How does a small helical protein hold on to a surface made largely of loops, where greasy side chains, exposed backbone and charges of both signs lie close together? That is the problem posed by this site on an ASCH domain-containing protein from Desulfovibrio.

Target sequence: MLYPVITIRQPWAALIVSGIKDVENRNWRLPDKYRNCTVLVHASAKPRFSNANADRELLARGHKNLASAFPRLFHDINMTGHIIGAVWFKGCDLAGLNPTSTWCDIESTFWWMIEKGMPIHPIPAKGKLRFWEFNYPHSIVWPQEARK

Starting binder: DIEEIIKIFKEKLGKDYKEKVDRLEALYKKVKKNEKNGTSDPRDEKILIKRVAGFTQVLIEKLKKQQ

A model of the two together, with the target as the first chain:
């Protein structure tokens, strides 16, 4: 099934598909056609941000460091160059001075608001800029609230 | 001129963006006041530029849809 895909640098890709990070910060607007639909998340082939750099961002959000805040994600944040999950963007806000989430970066231009994320078995893929397409061999099915 | 650009945003983006445009204008006035007082903050100036760029992207997309 053909799905849109967005490439995101680690560790942020893993945090998004796990449901921890509910904002993607971008300097370009989320196109309307990628809202309220299933989008695959590709972890960039670029090396993940170092723990020191990620830890500074986490400290700014009230967390001490990546390992202590998200111990279950240690292996997930090292997966690069793979499709690792799916995301559902519910909207796109112009970044303001009143963030609606601790994940909002006031130095970005747009906050892509995330409703939900889901990990999938990693699939090696070469990333592309902006939104691109991937023929995923299955249908993505979101868990229903009744299955909690 | 940022002041004139903000006037265009008020006229063209409509009620849905009124609160956000008012906050942009407040930031602009803060930056102008601090420049006059010799207390400029480079972070505020950078954020102002990014906000103007974001509103401009929204305006351009709105105008394209009207054609």
């Amino acid at each position: 099934m053909l799905y849109p895909v967005i490439t995101i640098r680690q560790p942020w890709a893993a945090l998004i598909v796990s449901g921890i990070k509910d904002v993607e910060n971008r300097n370009w607007r989320l196109p309307d056609k990628y809202r309220n639909c299933t989008v695959l998340v590709h972890a960039s082939a670029k090396p993940r941000f170092s723990n020191a750099n990620a830890d500074r961002e986490l400290l700014a959000r009230g967390h001490k460091n990546l390992a202590s805040a998200f111990p279950r994600l240690f292996h997930d944040i090292n997966m690069t160059g793979h499709i690792i999950g799916a995301v559902w963007f519910k909207g796109c806000d112009l970044a303001g001075l009143n963030p609606t989430s601790t994940w909002c970066d006031i130095e970005s231009t747009f906050w892509w608001m995330i409703e939900k994320g889901m990990p999938i078995h990693p699939i090696p893929a070469k990333g592309k800029l902006r939104f691109w397409e991937f023929n995923y061999p299955h249908s993505i099915v979101w868990p229903q609230e009744a299955r909690k | 001129d940022i002041e004139e650009i903000i006037k265009i945003f008020k006229e063209k983006l409509g009620k849905d963006y009124k609160e956000k445009v008012d906050r942009l204008e407040a930031l602009y006035k803060k930056v102008k006041k601090n420049e006059k007082n010799g207390t400029s903050d480079p972070r505020d100036e950078k954020i102002l530029i990014k906000r103007v760029a974001g509103f401009t992207q929204v305006l351009i997309e709105k105008l394209k849809k009207q054609q």

All structures and effects on binding here are computed, not measured. Every substitution is in the binder and is made on the baseline, the best design so far. Target residues are always marked as such.

In helix 3, E61 and K65 form salt bridges with target R29 and D32, respectively. E61R+K65R: keep or toss, binding-wise?

Prediction: Toss; binding worsens. The binder cannot be placed reliably, so its new contacts are unknown. Repulsion between R61 and target R29 is plausible, but neither substitution is tested alone.

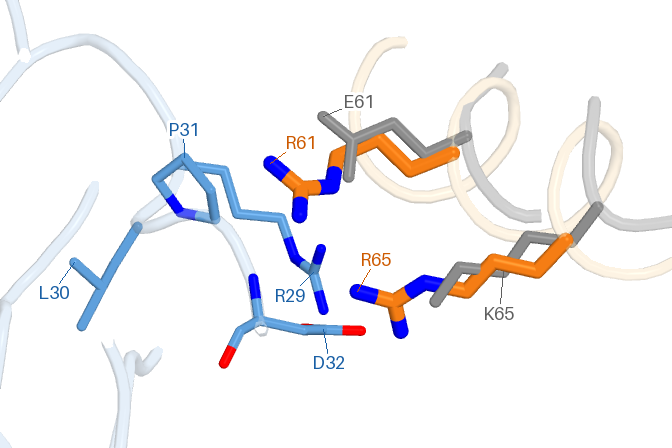
E61R+K65R laid onto the baseline pose, with old side chains gray, new ones orange, and target R29, L30, P31 and D32 blue. Here and below, any dashes link polar atoms that lie close in one sampled model; the text counts only contacts that most of the models share.

R23 in helix 2 rests against target N98, while K50 in helix 3 hydrogen-bonds to the backbone of target E107. How would you characterise the impact of R23M+K50R on the bound state?

Prediction: The bound state is about as stable as before. The pose is too uncertain to interpret, and the starting binder remains the baseline.

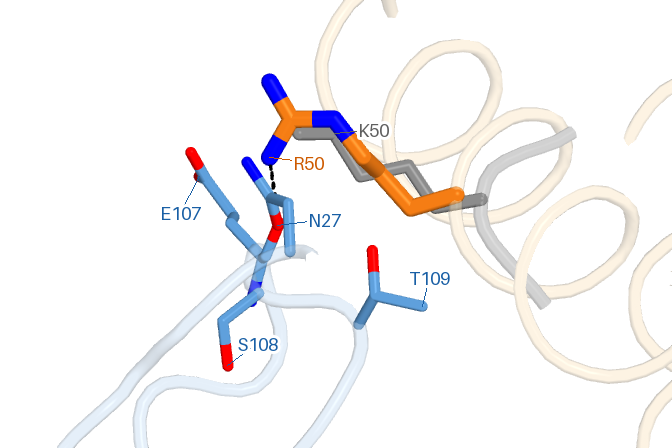
K50R beside target N27, E107, S108 and T109.

K20 in helix 2 grazes target D93 and L94, and F55 in helix 3 leans on that same leucine. What's the effect of K20Y+F55A on binding?

Prediction: Positive, and strongly so. Y20 lies against target L94 and L97, while A55 only brushes the former. E19 and R23 gain contact with target L97, although R51 loses target G96. An aromatic ring may cover the leucines better from helix 2 than from helix 3, but the credit cannot be divided. Both substitutions enter the baseline.

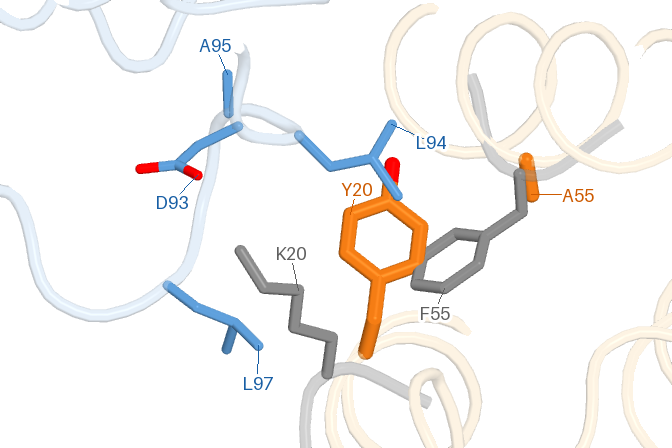
K20Y+F55A with target D93, L94, A95 and L97.

R23 now touches target L97, and R51 in helix 3 hydrogen-bonds to the backbone of target A95, I106 and S108. R23M+R51K: keep or toss?

Prediction: Keep; binding improves. M23 stays on target L97, and K51 retains those backbone bonds while settling against target A95 and G96. E19 and Y20 lose contact with target L97. Methionine's nonpolar chain may suit the leucine, or lysine may fit the loop more closely. The pair is carried forward.

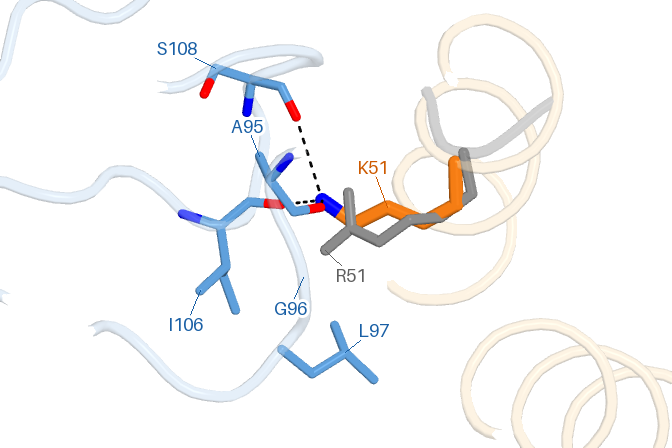
R51K among target A95, G96, L97, I106 and S108.

K46 in helix 3 makes a salt bridge with target E107. What does K46F do to the bound state?

Prediction: Its stability is essentially unaltered. F46 lies against the same glutamate, perhaps making up in surface contact what it loses in charge pairing. The baseline keeps K46.

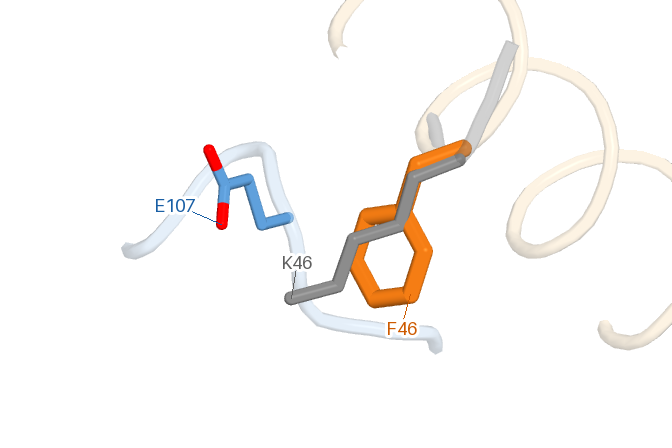
K46F next to target E107.

Y20 contacts target L94 and G96, and in this baseline K50 hydrogen-bonds to target N27. How does Y20D+K50I affect binding?

Prediction: Negative, by a wide margin. D20 still touches target L94, and I50 meets target E107 and T109. Contact with target G96 shifts to M23 as K51 loses it, and V58 comes off target L94. Placing a charge where a ring covered leucine is a likely cost, though the lost hydrogen bond could also matter. Neither substitution is kept.

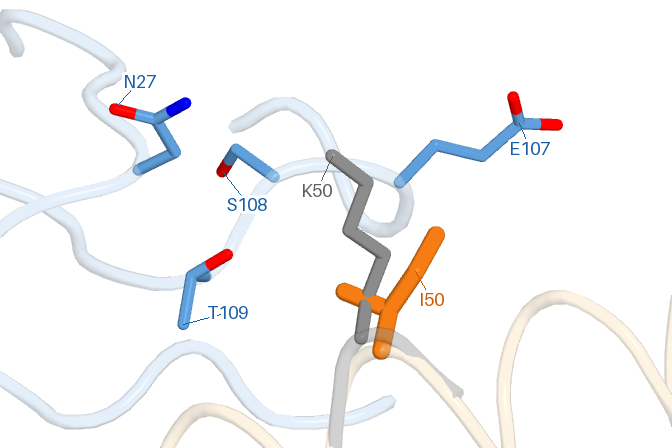
K50I beside target N27, E107, S108 and T109.

K51 bonds to the backbone of target A95, I106 and S108 and nestles against target A95 and G96. K51Y: keep or toss, binding-wise?

Prediction: Keep; binding improves. Y51 spreads across target A95, G96, L97 and I106, hydrogen-bonding to the backbone of target G96 and I106. Y20 gains a bond to the backbone of target A95, while K50 loses its bond to target N27. Tyrosine probably helps by adding nonpolar coverage while still satisfying the backbone. Y51 joins the baseline.

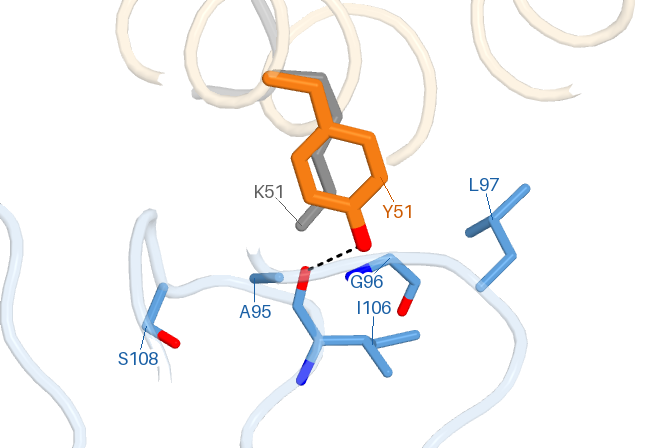
K51Y among target A95, G96, L97, I106 and S108.

M23 sits on target L97, and Y51 spans target A95 to L97 and I106. How would you characterise the impact of M23I+Y51K on the bound state?

Prediction: It is greatly destabilised. I23 still touches target L97 and K51 resumes its earlier contacts, but Y20 loses its backbone bond. Undoing the tyrosine may explain part of the drop, and branched isoleucine may fit less well than flexible methionine. The baseline stands.

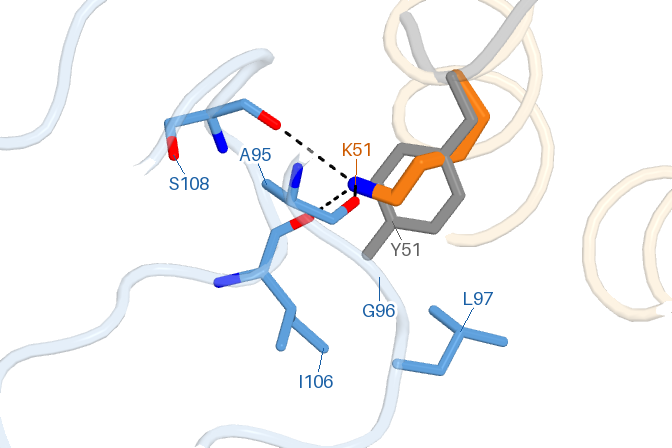
Y51K among target A95, G96, L97, I106 and S108.

Along helix 3, R43 forms a salt bridge with target E107, and V58 fits against target L94 and F110. What's the effect of R43Y+V58E on binding?

Prediction: Negative, severely so, and the design is dropped. No dependable pose emerges. Removing a salt bridge and pushing a carboxylate into a hydrophobic patch are both plausible causes.

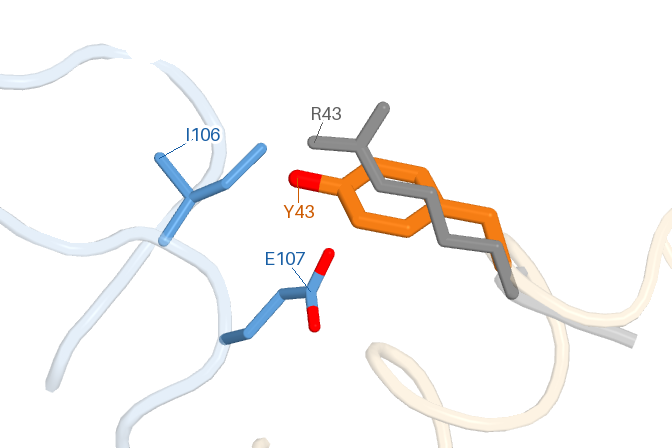
R43Y laid onto the baseline pose near target I106 and E107.

Y51 bonds to the backbone of target G96 and I106, while A53, also in helix 3, just reaches target T109. Y51K+A53D: keep or toss?

Prediction: Either. Binding is about the same, so the baseline stays. K51 recovers its former backbone bonds, Y20 loses its own, and D53 only skims target N27 and T109. Aspartate may offset the loss of tyrosine, but the contacts do not show how.

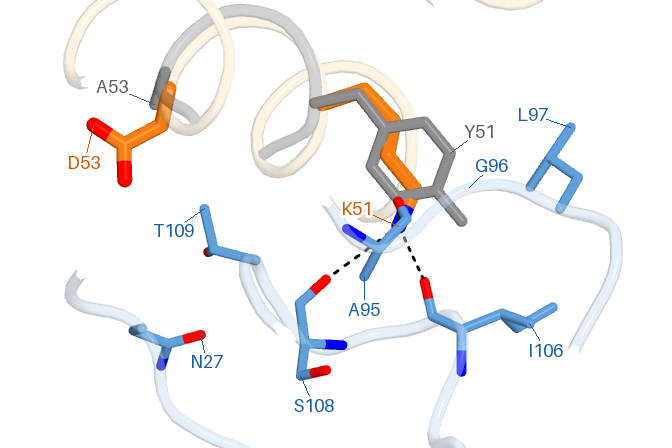
Y51K+A53D with target N27, A95, G96, I106 and T109.

R43 pairs with target E107, as K46 does. How does R43G affect the bound state?

Prediction: It is sharply destabilised. G43 makes no lasting contact with the target, and Y51 no longer presses against target I106. The arginine's salt bridge appears more important than that of K46, although glycine could also loosen the helix. R43 stays.

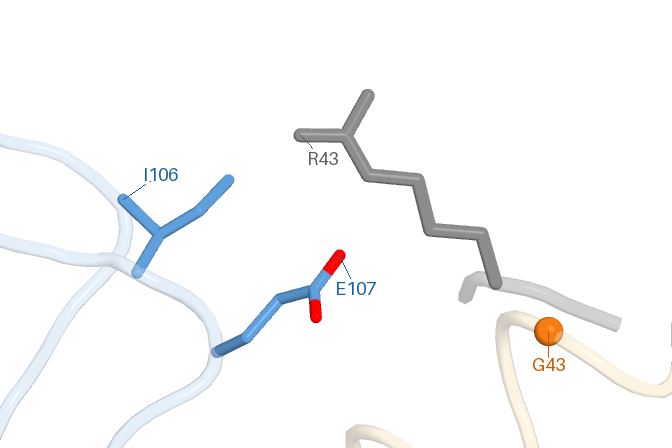
R43G near target I106 and E107.

A26 in helix 2 has no consistent contact with the target. What does A26Y do to binding?

Prediction: Negative, and heavily. With no trustworthy pose, contacts cannot explain the result. One possibility is that a bulky ring crowds the interface or the binder's own helices. Alanine is retained.

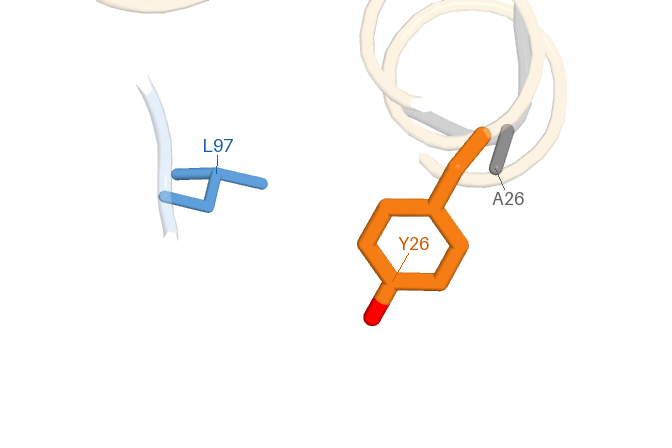
A26Y laid onto the baseline pose near target L97.

Y17, in a binder loop, lies on target L94, and I47 in helix 3 touches target E107. Y17E+I47Y: keep or toss, binding-wise?

Prediction: Toss; binding worsens greatly. Y47 reaches target L97, I106 and E107 and hydrogen-bonds to the last, but R43 loses its salt bridge. E17 makes only glancing contact with target R29 and L94. The added contacts seemingly fail to repay the broken bridge, the uncovered leucine, or both.

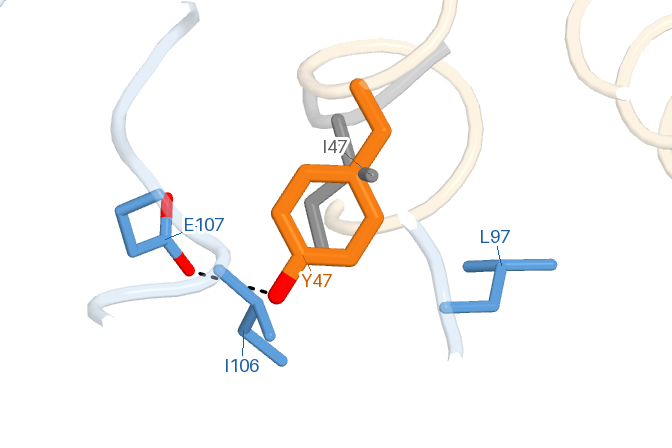
I47Y beside target L97, I106 and E107.

Y17 covers target L94, while K65 pairs with target D32 but sits near the like charge of target R29. How would you characterise the impact of Y17W+K65Y on the bound state?

Prediction: It is much less stable. W17 still meets target L94, whereas Y65 finds no steady partner. The missing salt bridge is a reasonable suspect, though tryptophan's bulk may contribute. Both substitutions are discarded.

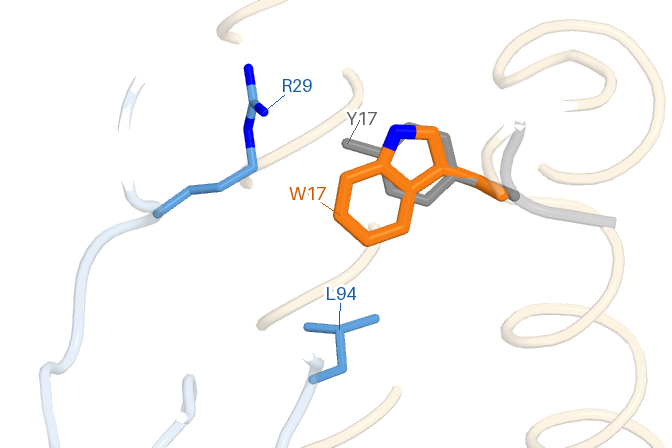
Y17W near target R29 and L94, with the baseline binder laid onto the new pose.

I47 rests on target E107, and E61 by now has only marginal contact with target R29. What's the effect of I47A+E61Q on binding?

Prediction: Negative, by a long way, so the baseline holds. The binder's placement is uncertain. Alanine may leave a gap beside target E107, and neutral glutamine may forfeit a longer-range attraction to target R29.

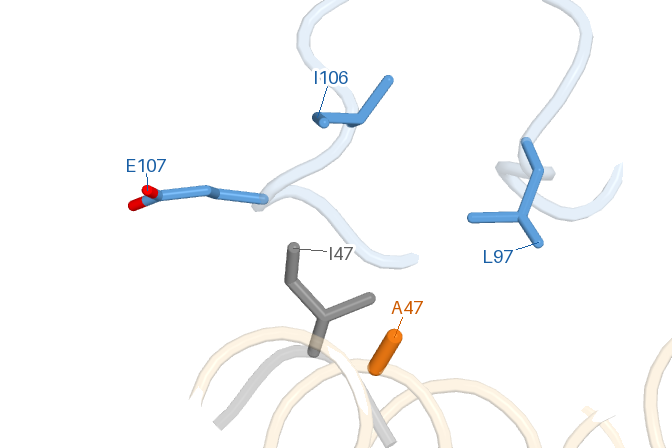
I47A beside target L97, I106 and E107.

M23 lies against target L97. M23I on its own: keep or toss?

Prediction: Toss; binding is far weaker, and the pose is unresolved. Both side chains are nonpolar, so shape or isoleucine's lower preference for helices is the likelier problem. This substitution could account for much of the earlier M23I+Y51K result.

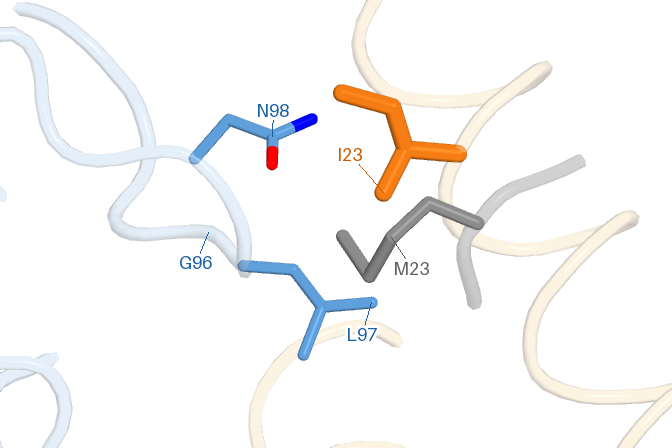
M23I near target G96, L97 and N98.

Y17 contacts target L94, while Q57 in helix 3 hydrogen-bonds to the backbone of target N27 and leans on target F110. What does Y17W+Q57K do to the bound state?

Prediction: It is strongly destabilised, with no reliable geometry to inspect. Lysine cannot both donate and accept hydrogen bonds as glutamine's amide does, which may matter. Yet both designs containing W17 fare poorly, so the cause remains open. Neither substitution is adopted.

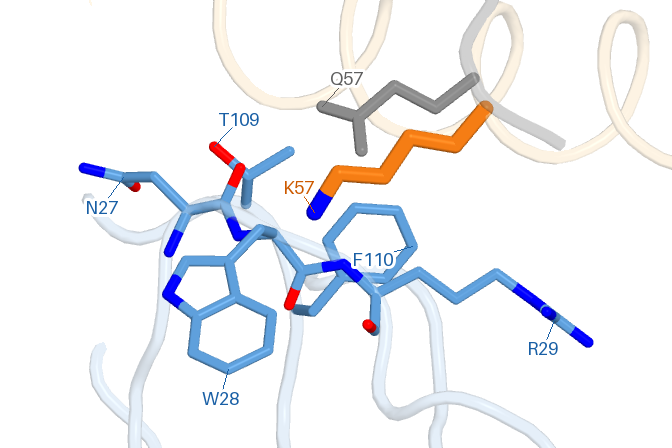
Q57K laid onto the baseline pose near target N27, W28 and F110.

Y51 bridges the loops around target G96 and I106, and V58 touches target L94 and F110. How does Y51M+V58I affect binding?

Prediction: Negative, to a large degree. M51 holds only target L97, and I58 only target L94. I47 slips off target E107, although E61 gains contact with target R29. Methionine's side chain cannot donate the backbone hydrogen bonds that arginine, lysine and tyrosine offer here, a likely cost, but isoleucine may also fit badly. The baseline is unchanged.

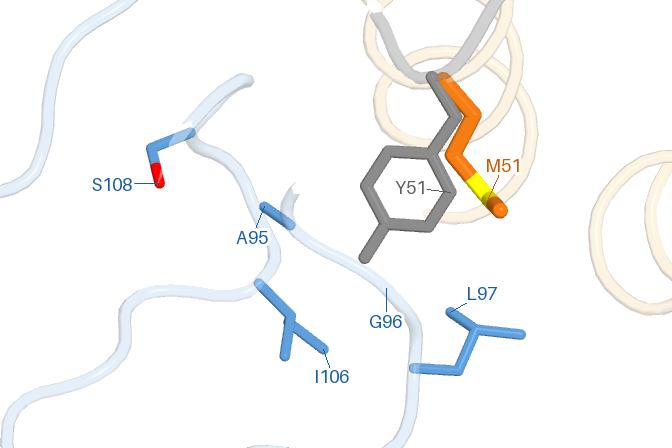
Y51M among target A95, G96, L97, I106 and S108.

R43 pairs with target E107, and V58 sits against target L94 and F110. R43H+V58M: keep or toss, binding-wise?

Prediction: Toss; binding falls steeply. The complex is too uncertain to reveal new contacts. Shorter, mostly neutral histidine probably cannot maintain the salt bridge, in keeping with the other replacements of R43, though methionine may also be too long for valine's place.

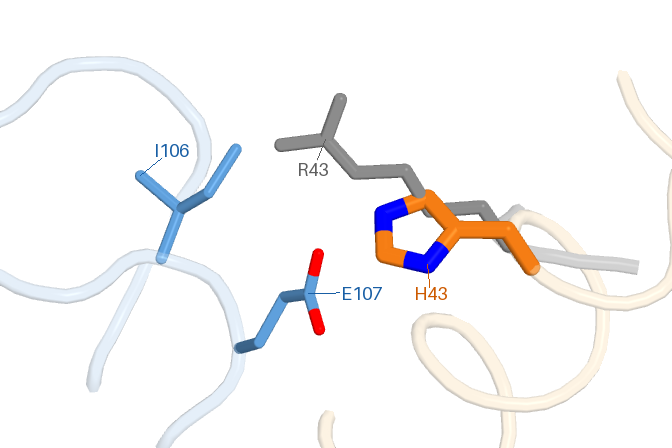
R43H laid onto the baseline pose near target I106 and E107.

The best design overall is K20Y+R23M+R51Y+F55A relative to the start. It is predicted to bind far better than the starting binder, with a confidently modelled interface.

Final sequence: DIEEIIKIFKEKLGKDYKEYVDMLEALYKKVKKNEKNGTSDPRDEKILIKYVAGATQVLIEKLKKQQ

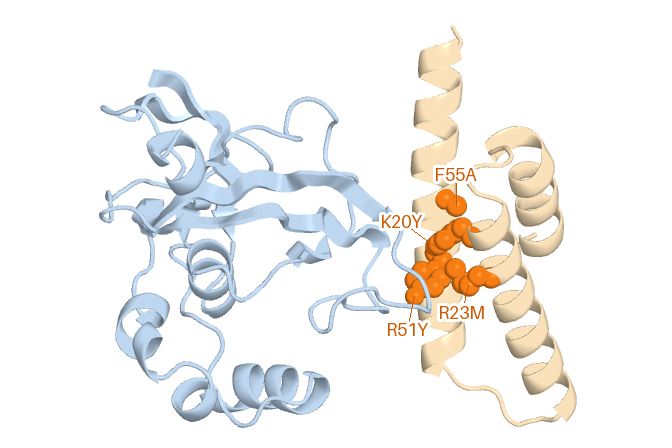
The final complex, with the target pale blue, the binder pale orange and side chains that differ from the start as orange spheres.

For this target, the predictions favour covering target L94 and L97 with aromatic or nonpolar side chains: Y17, Y20, an unbranched M23 and a compact V58, with a small A55 alongside. At binder position 51 they favour a hydrogen-bond donor that reaches the target's loop backbone, preferably tyrosine, although lysine does about as well when accompanied by D53. Among the polar contacts, R43 opposite target E107 has the clearest support, whereas K46 tolerates phenylalanine. I47 against target E107, K50 on its backbone, Q57 at target N27 and F110, and K65 opposite target D32 look worth preserving, though they are changed only in pairs, as are Y17, Y20 and V58.

The predictions disfavour losing the arginine at binder position 43, isoleucine at 23 and a large ring at 26. Less certainly, they also argue against acidic side chains facing target L94, a positive charge at 61, and a side chain at 51 that cannot bond to the target's backbone.